Reading the interface of a minibinder for a DUF951 protein

A lone tryptophan sits near the end of the target's chain, on a long strand that a binder can pair with edge to edge. The target is a DUF951 domain-containing protein from Aureimonas, possibly just one domain of it, and the binder is an 81-residue miniprotein. Every structure and outcome here is a computer prediction, untested by experiment.

Target sequence: MPRRDNIGLTLKQTHDLGMLIRVRCNMCRRTRHYHSADMLMLLGNIEVDSMMGRLKCEGCGLKDATEVYAVDPPASERQSIRVRTLTAIKIIRRPVWRED

Starting binder: MRSASRKLPAVEYEIEFELKEEAGGDTRYDTITVTFIVDAETGEVISFEVDMGGDLSASEGANPENFIRIARAELEEALEA

The binder's first strand runs along target residues T85 to D100, passing that tryptophan, W97. A binder loop lies near target K56 and E58, and a helix rests against target M41, L42 and I91. Each trial alters the best design so far, called the incumbent, and is compared with it.

1. Binder L56, in the loop, touches only target V23. Does the L56F variant hold on to the target more tightly? Seemingly yes, in the prediction, and it becomes the incumbent. The phenylalanine keeps V23 and adds target C25, R30, R32, C57 and T66. Its broad, flat ring probably fills a hollow that leucine only partly occupies.

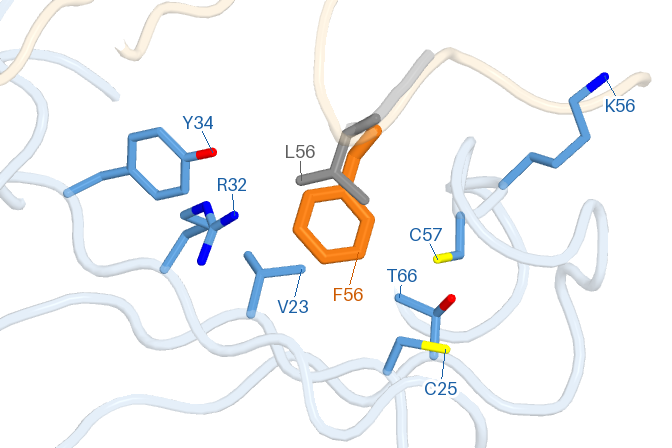
L56F beside target V23, C25, R32, C57 and T66, with the old side chain gray, the new one orange and target residues blue. The close-ups each come from a single predicted structure, whose polar contacts are dashed; the text counts only contacts that most of the models share.

2. Binder E21, on the first strand, lies against target R82 and R84 and forms a salt bridge with R84. Does E21D leave the binder's affinity intact? No, predicted affinity drops, so E21 stays. Aspartate keeps the same partners and the salt bridge, so its own contacts do not explain the decline.

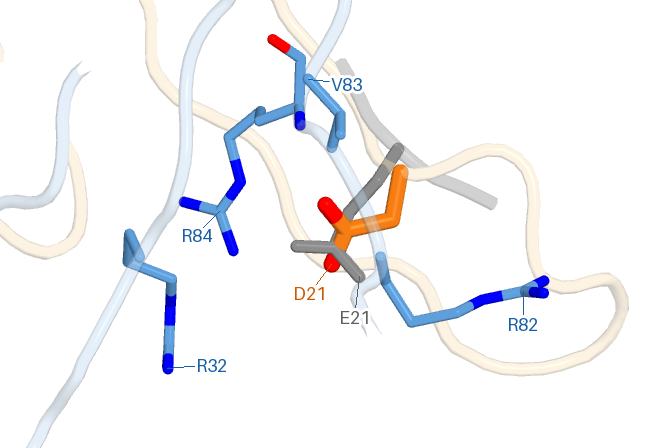
E21D with target R32, R82, V83 and R84.

3. Next door, binder E22 makes a backbone hydrogen bond to target R82. If E22Y went into the binder, would the complex be more or less stable? Less stable, by the computation, and it is dropped. Tyrosine only grazes target R82 and V83, and the hydrogen bond goes, as does the one from binder D30 to target Y34. The ring appears to find no surface to settle on.

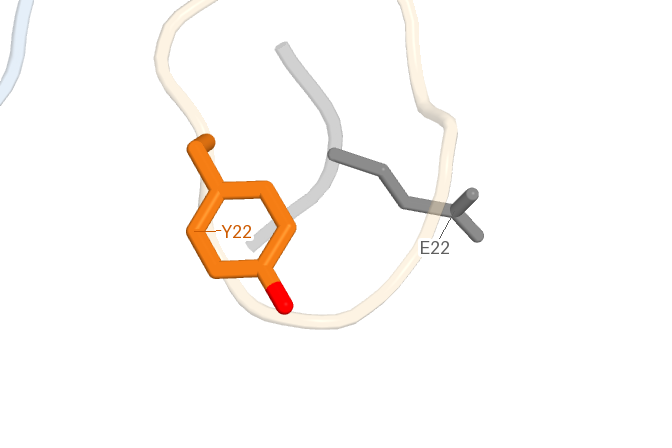
E22Y, with the old binder laid onto the new pose and no target residue near enough to draw.

4. Binder K7, early in the first strand, rests on target W97. Does K7R tighten the hold? Seemingly not; the modelled grip stays similar, and lysine remains. Arginine rests on W97 too, suggesting that either long, positive side chain can lie against the ring in this arrangement.

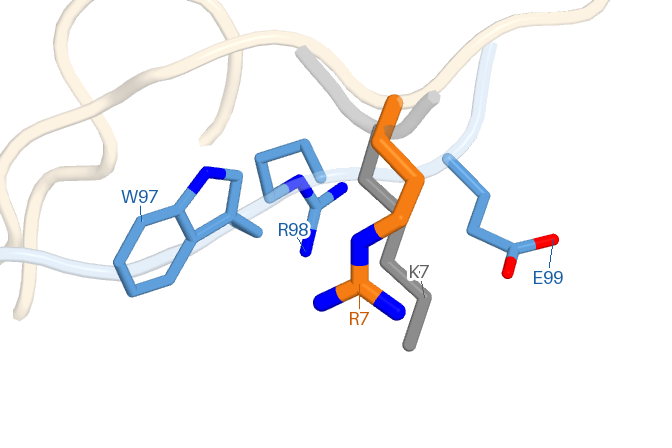
K7R with target W97, R98 and E99.

5. On the first strand, binder A10 pairs its backbone with target V96 and touches R98, E16 pairs with target K90, and A23 touches target R82. Does affinity survive A10Y/E16W/A23Q? No, it is predicted to fall, and the set is discarded. Both backbone pairings persist, W16 adds side-on contact with K90, and Q23 still meets R82. However, Y10 loses R98, and binder L8 and P9 lose target D100 and W97. The strand's near end may be disturbed, but no single substitution can be blamed.

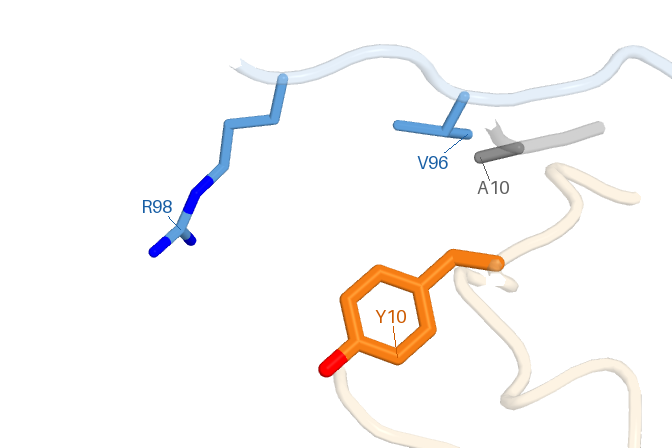
A10Y with target V96 and R98.

6. Binder P9 lies against target W97. Would P9A make the complex more or less stable? It is computed to be about equally stable, so the incumbent stands. The pairing nevertheless shifts: A9 bonds to the backbone of target V96 and touches R98, while binder K7 replaces L8 as the backbone partner of R98. Alanine has the backbone NH that proline lacks, which may permit this alternative alignment.

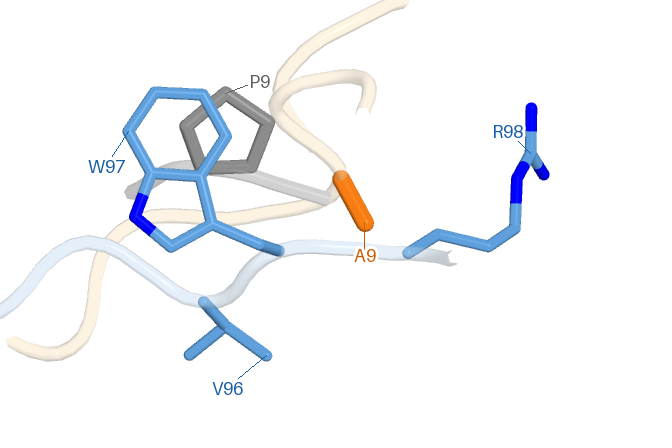
P9A with target V96, W97 and R98, the old binder laid onto the new pose.

7. Binder A10 still pairs with target V96 and touches R98. Does A10W, on its own, give a firmer grip? Seemingly not; the predicted grip loosens, and alanine stays. Tryptophan keeps the pairing and lies against both residues, but binder L8 loses its backbone bond to target R98 and its contact with D100. The larger side chain perhaps costs more in strand pairing than it adds in surface.

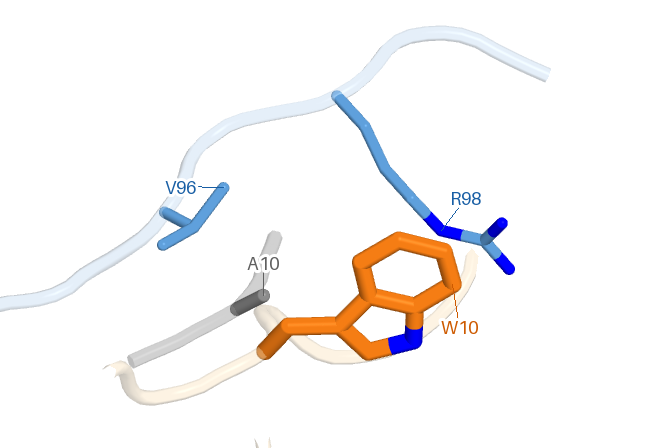
A10W with target V96 and R98.

8. Binder E14 pairs with target I92 and forms a salt bridge with R94. Binder E18 pairs with target T87 and A88 and forms a salt bridge with K90. In the loop, binder S57 hydrogen-bonds to target E58 and the backbone of K56. Does E14R/E18P/S57D leave affinity intact? No, predicted affinity actually increases, and all three enter the incumbent.

R14 keeps its pairing and now leans on I92. P18 holds T87 and touches A88, though without the backbone bond to A88. D57 keeps its bond to K56 and nestles against it, despite the like charge of nearby E58. Both salt bridges are gone, so they appear dispensable here. Closer packing or a stiffer strand could account for the gain, but the credit cannot be divided.

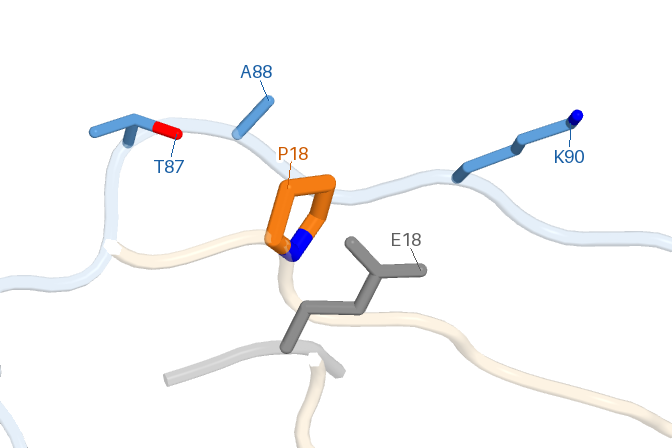
E18P with target T87, A88 and K90.

9. Binder I32, on the second strand, only brushes target Y34, L42 and L86. Would the complex be more or less stable with I32R? Much less stable, the model predicts, and it is rejected. Arginine finds no lasting partner, and binder E21 and D26 lose their backbone bonds to target R82. A charge is probably unwelcome in these greasy surroundings, however light the original contact.

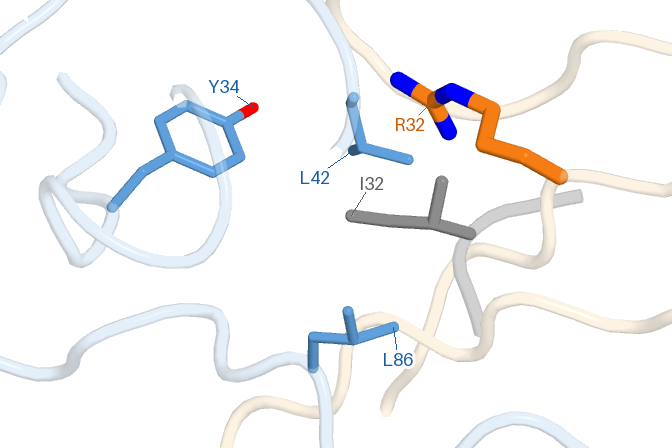
I32R with target Y34, L42 and L86.

10. Binder F56 sits among target V23, R24, C25, R32, C57 and T66. Does the F56R variant hold on more tightly? Seemingly not; its predicted grip loosens sharply, so F56 stays. Arginine abandons all six, instead touching target E58 and bonding to its backbone. The hollow likely wants a large nonpolar ring, and its flanking arginines may repel another positive charge.

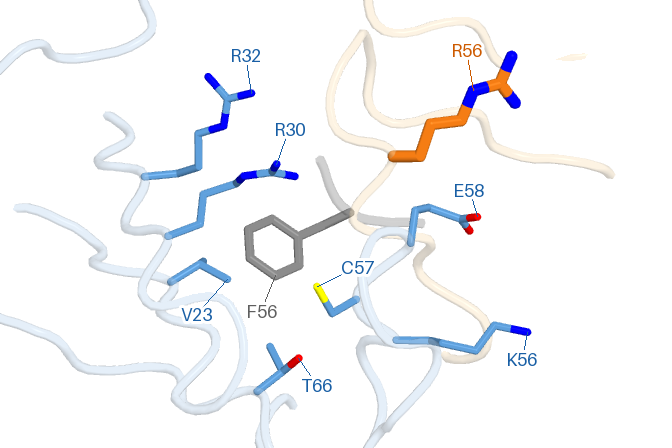
F56R with target V23, R30, R32, K56, C57, E58 and T66.

11. Binder P9 still lies on target W97, but the incumbent now carries the substitutions from trial 8. Does P9A leave affinity unchanged this time? No, computed affinity rises, and A9 is carried forward. As before, A9 pairs with target V96 and touches R98, binder K7 pairs with R98, and binder R6 takes up contact with W97. The contacts do not show why a similar shift helps only now, but a substitution's value can depend on the rest of the design.

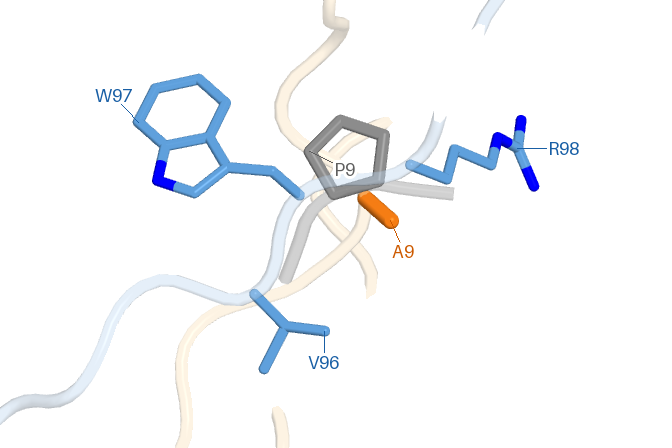
P9A with target V96, W97 and R98.

12. Binder A71, in the helix, touches target I91 and makes a backbone hydrogen bond to R93. Would A71W leave the complex more or less stable? Far less stable in the prediction, so it is set aside. Tryptophan reaches target I89 as well as I91, but the bond to R93 disappears, and binder F56 loses target R32. Such bulk may keep the helix from seating closely.

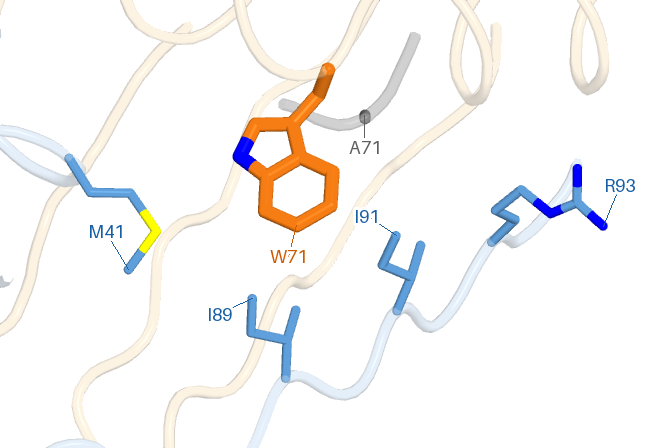
A71W with target M41, I89, I91 and R93.

13. Binder R6 rests on target W97. In the loop, binder D55 forms salt bridges with target R30, R32 and R84 and pairs with the backbone of E58, while F56 fills its hollow. Does R6M/D55Q/F56V strengthen the hold? Seemingly not; the modelled grip is much weaker, and none is kept. M6 spreads over target W97, R98 and E99, but neither Q55 nor V56 keeps a consistent contact. Losing both charge and ring plausibly releases the loop, though their shares are unknown.

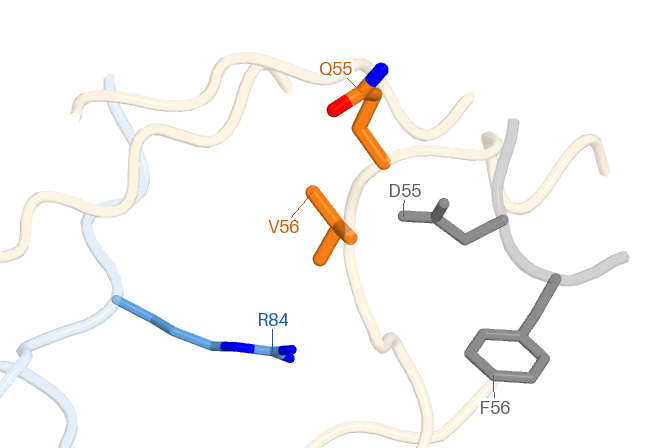
D55Q and F56V with target R84, the old binder laid onto the new pose.

14. Binder L19 touches target R84 and L86, binder D30 forms a salt bridge with R84, and F56 occupies the hollow by target V23. Is affinity preserved with L19Y/D30E/F56T? No, predicted affinity drops steeply, and the incumbent remains. The variant cannot be placed reliably on the target, so there are no new contacts to read. Removing the ring fits the earlier results at position 56, but the other substitutions may also contribute.

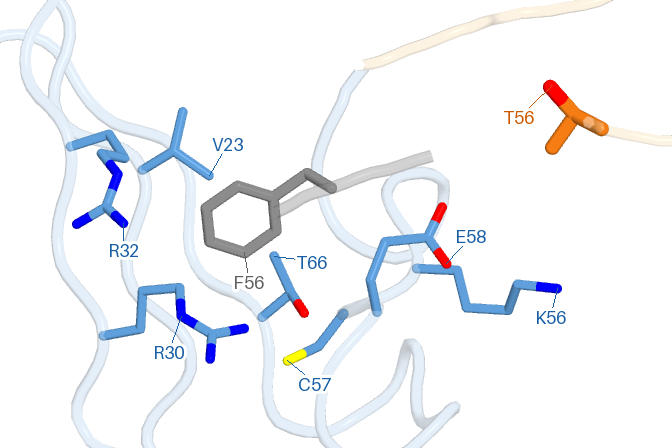
F56T with target V23, R30, R32, K56, C57, E58 and T66, the variant laid onto the earlier design's pose.

15. In the helix, binder N66 hydrogen-bonds to the backbone of target M41 and L42, I70 grazes target M41, I89 and I91, and E74 touches I91. Would N66L/I70V/E74Q make the complex more or less stable? Much less stable, as computed, and the set is dropped. L66 merely skims target G44, V70 loses regular contact, and Q74 moves to target I89. Leucine cannot supply asparagine's side-chain hydrogen bonds, a likely cost that this trial does not isolate.

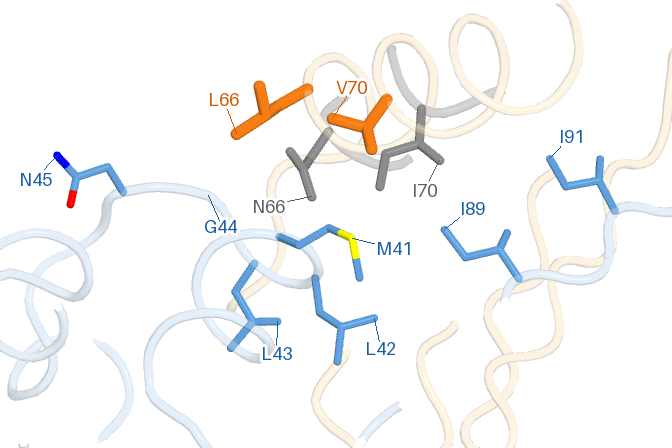
N66L and I70V with target M41, L42, L43, G44, I89 and I91.

16. Since trial 11, binder K7 pairs with the backbone of target R98, close to its positive charge, and touches D100. Does K7R hold on more tightly in this setting? Seemingly not; the predicted grip loosens greatly, and lysine stays. No dependable binding arrangement emerges to explain why. The same substitution was neutral in trial 4, so the move from W97 to R98 may have made this position less forgiving.

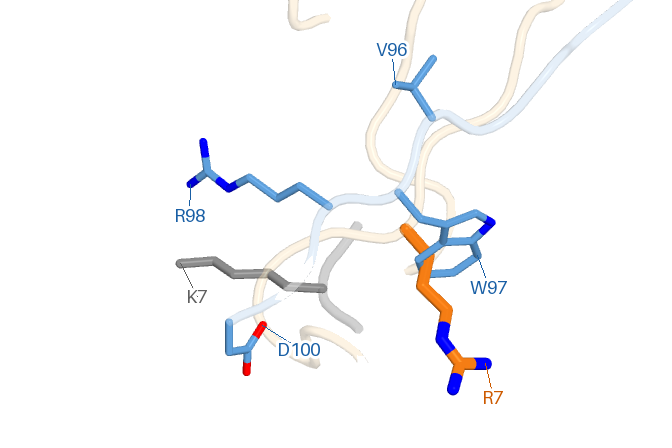
K7R with target V96, W97, R98 and D100, the variant laid onto the earlier design's pose.

17. Binder M52, in the loop, lies against target Y34 and M39. Does M52H leave affinity intact? No, modelled affinity falls a long way, so methionine remains. Histidine leaves both partners to touch and hydrogen-bond with target K56, and binder D26 loses its salt bridge to target R82. A new polar bond apparently cannot replace the flexible, nonpolar fit.

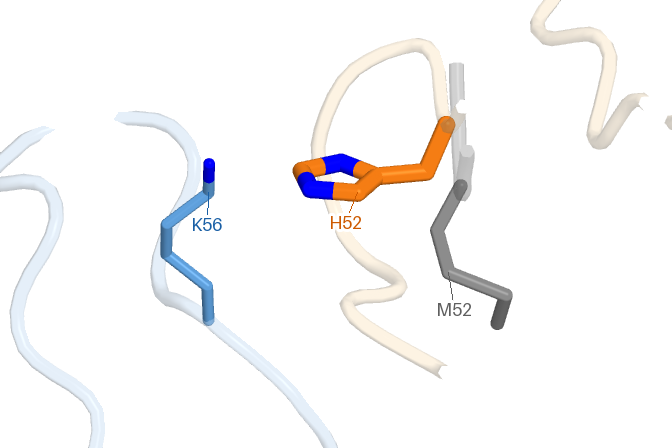
M52H with target K56, the old binder laid onto the new pose.

18. Binder A10 now meets the target only through its backbone bond to V96. With A10N, would the complex be more or less stable? Far less stable, according to the prediction, and it is not adopted. Asparagine keeps that bond, while distant binder F56 and E60 lose target C25 and K63. The local contacts do not explain so large a decline.

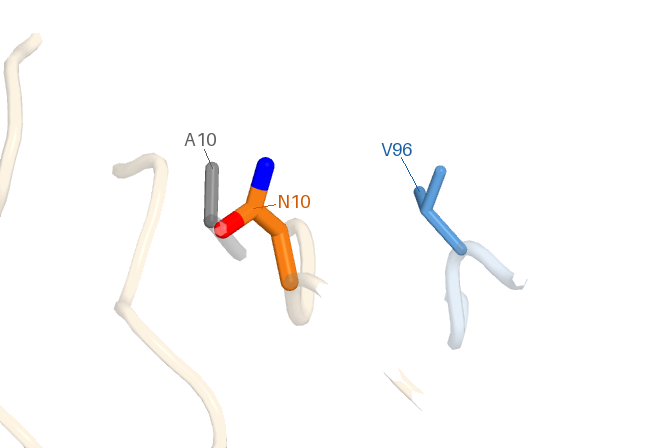
A10N with target V96, the old binder laid onto the new pose.

The best design overall is the incumbent from trial 11, carrying P9A/E14R/E18P/L56F/S57D. It is predicted to bind far better than the starting binder, with a confidently modelled interface.

Final binder: MRSASRKLAAVEYRIEFPLKEEAGGDTRYDTITVTFIVDAETGEVISFEVDMGGDFDASEGANPENFIRIARAELEEALEA

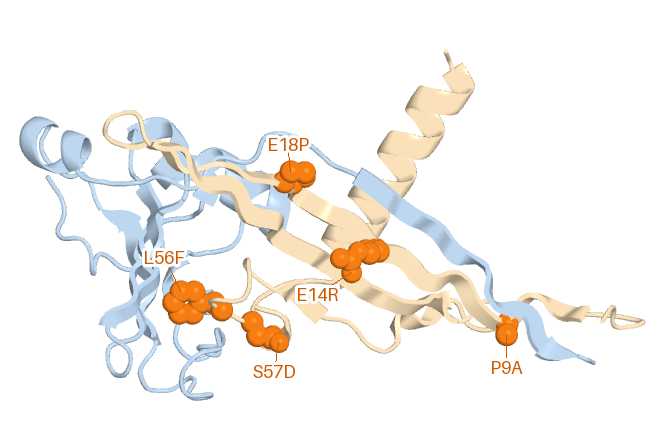
The final complex, with the target pale blue, the binder pale orange and side chains that differ from the start as orange spheres.

What does this target want? The predictions favor a long binder strand paired with target T85 to R98, with alanine at binder positions 9 and 10 and lysine at 7. They favor an aromatic ring at binder 56, in the hollow by target V23, C25 and C57, and nonpolar side chains at binder 32 and 52, facing target L42, Y34 and M39. The best model also places acidic binder residues E21, D26, D30 and D55 against target arginines R30, R32, R82 and R84. In the helix, it keeps a small residue at binder 71 and a hydrogen-bonding N66 against the backbone of target M41 and L42.

The predictions argue against enlarging binder 10 or 71, shortening E21, putting tyrosine at 22, placing charged or polar groups at 32, 52 or 56, and giving up the ring at 56. An added contact is expected to help only if the strand pairing and the loop's fit survive it.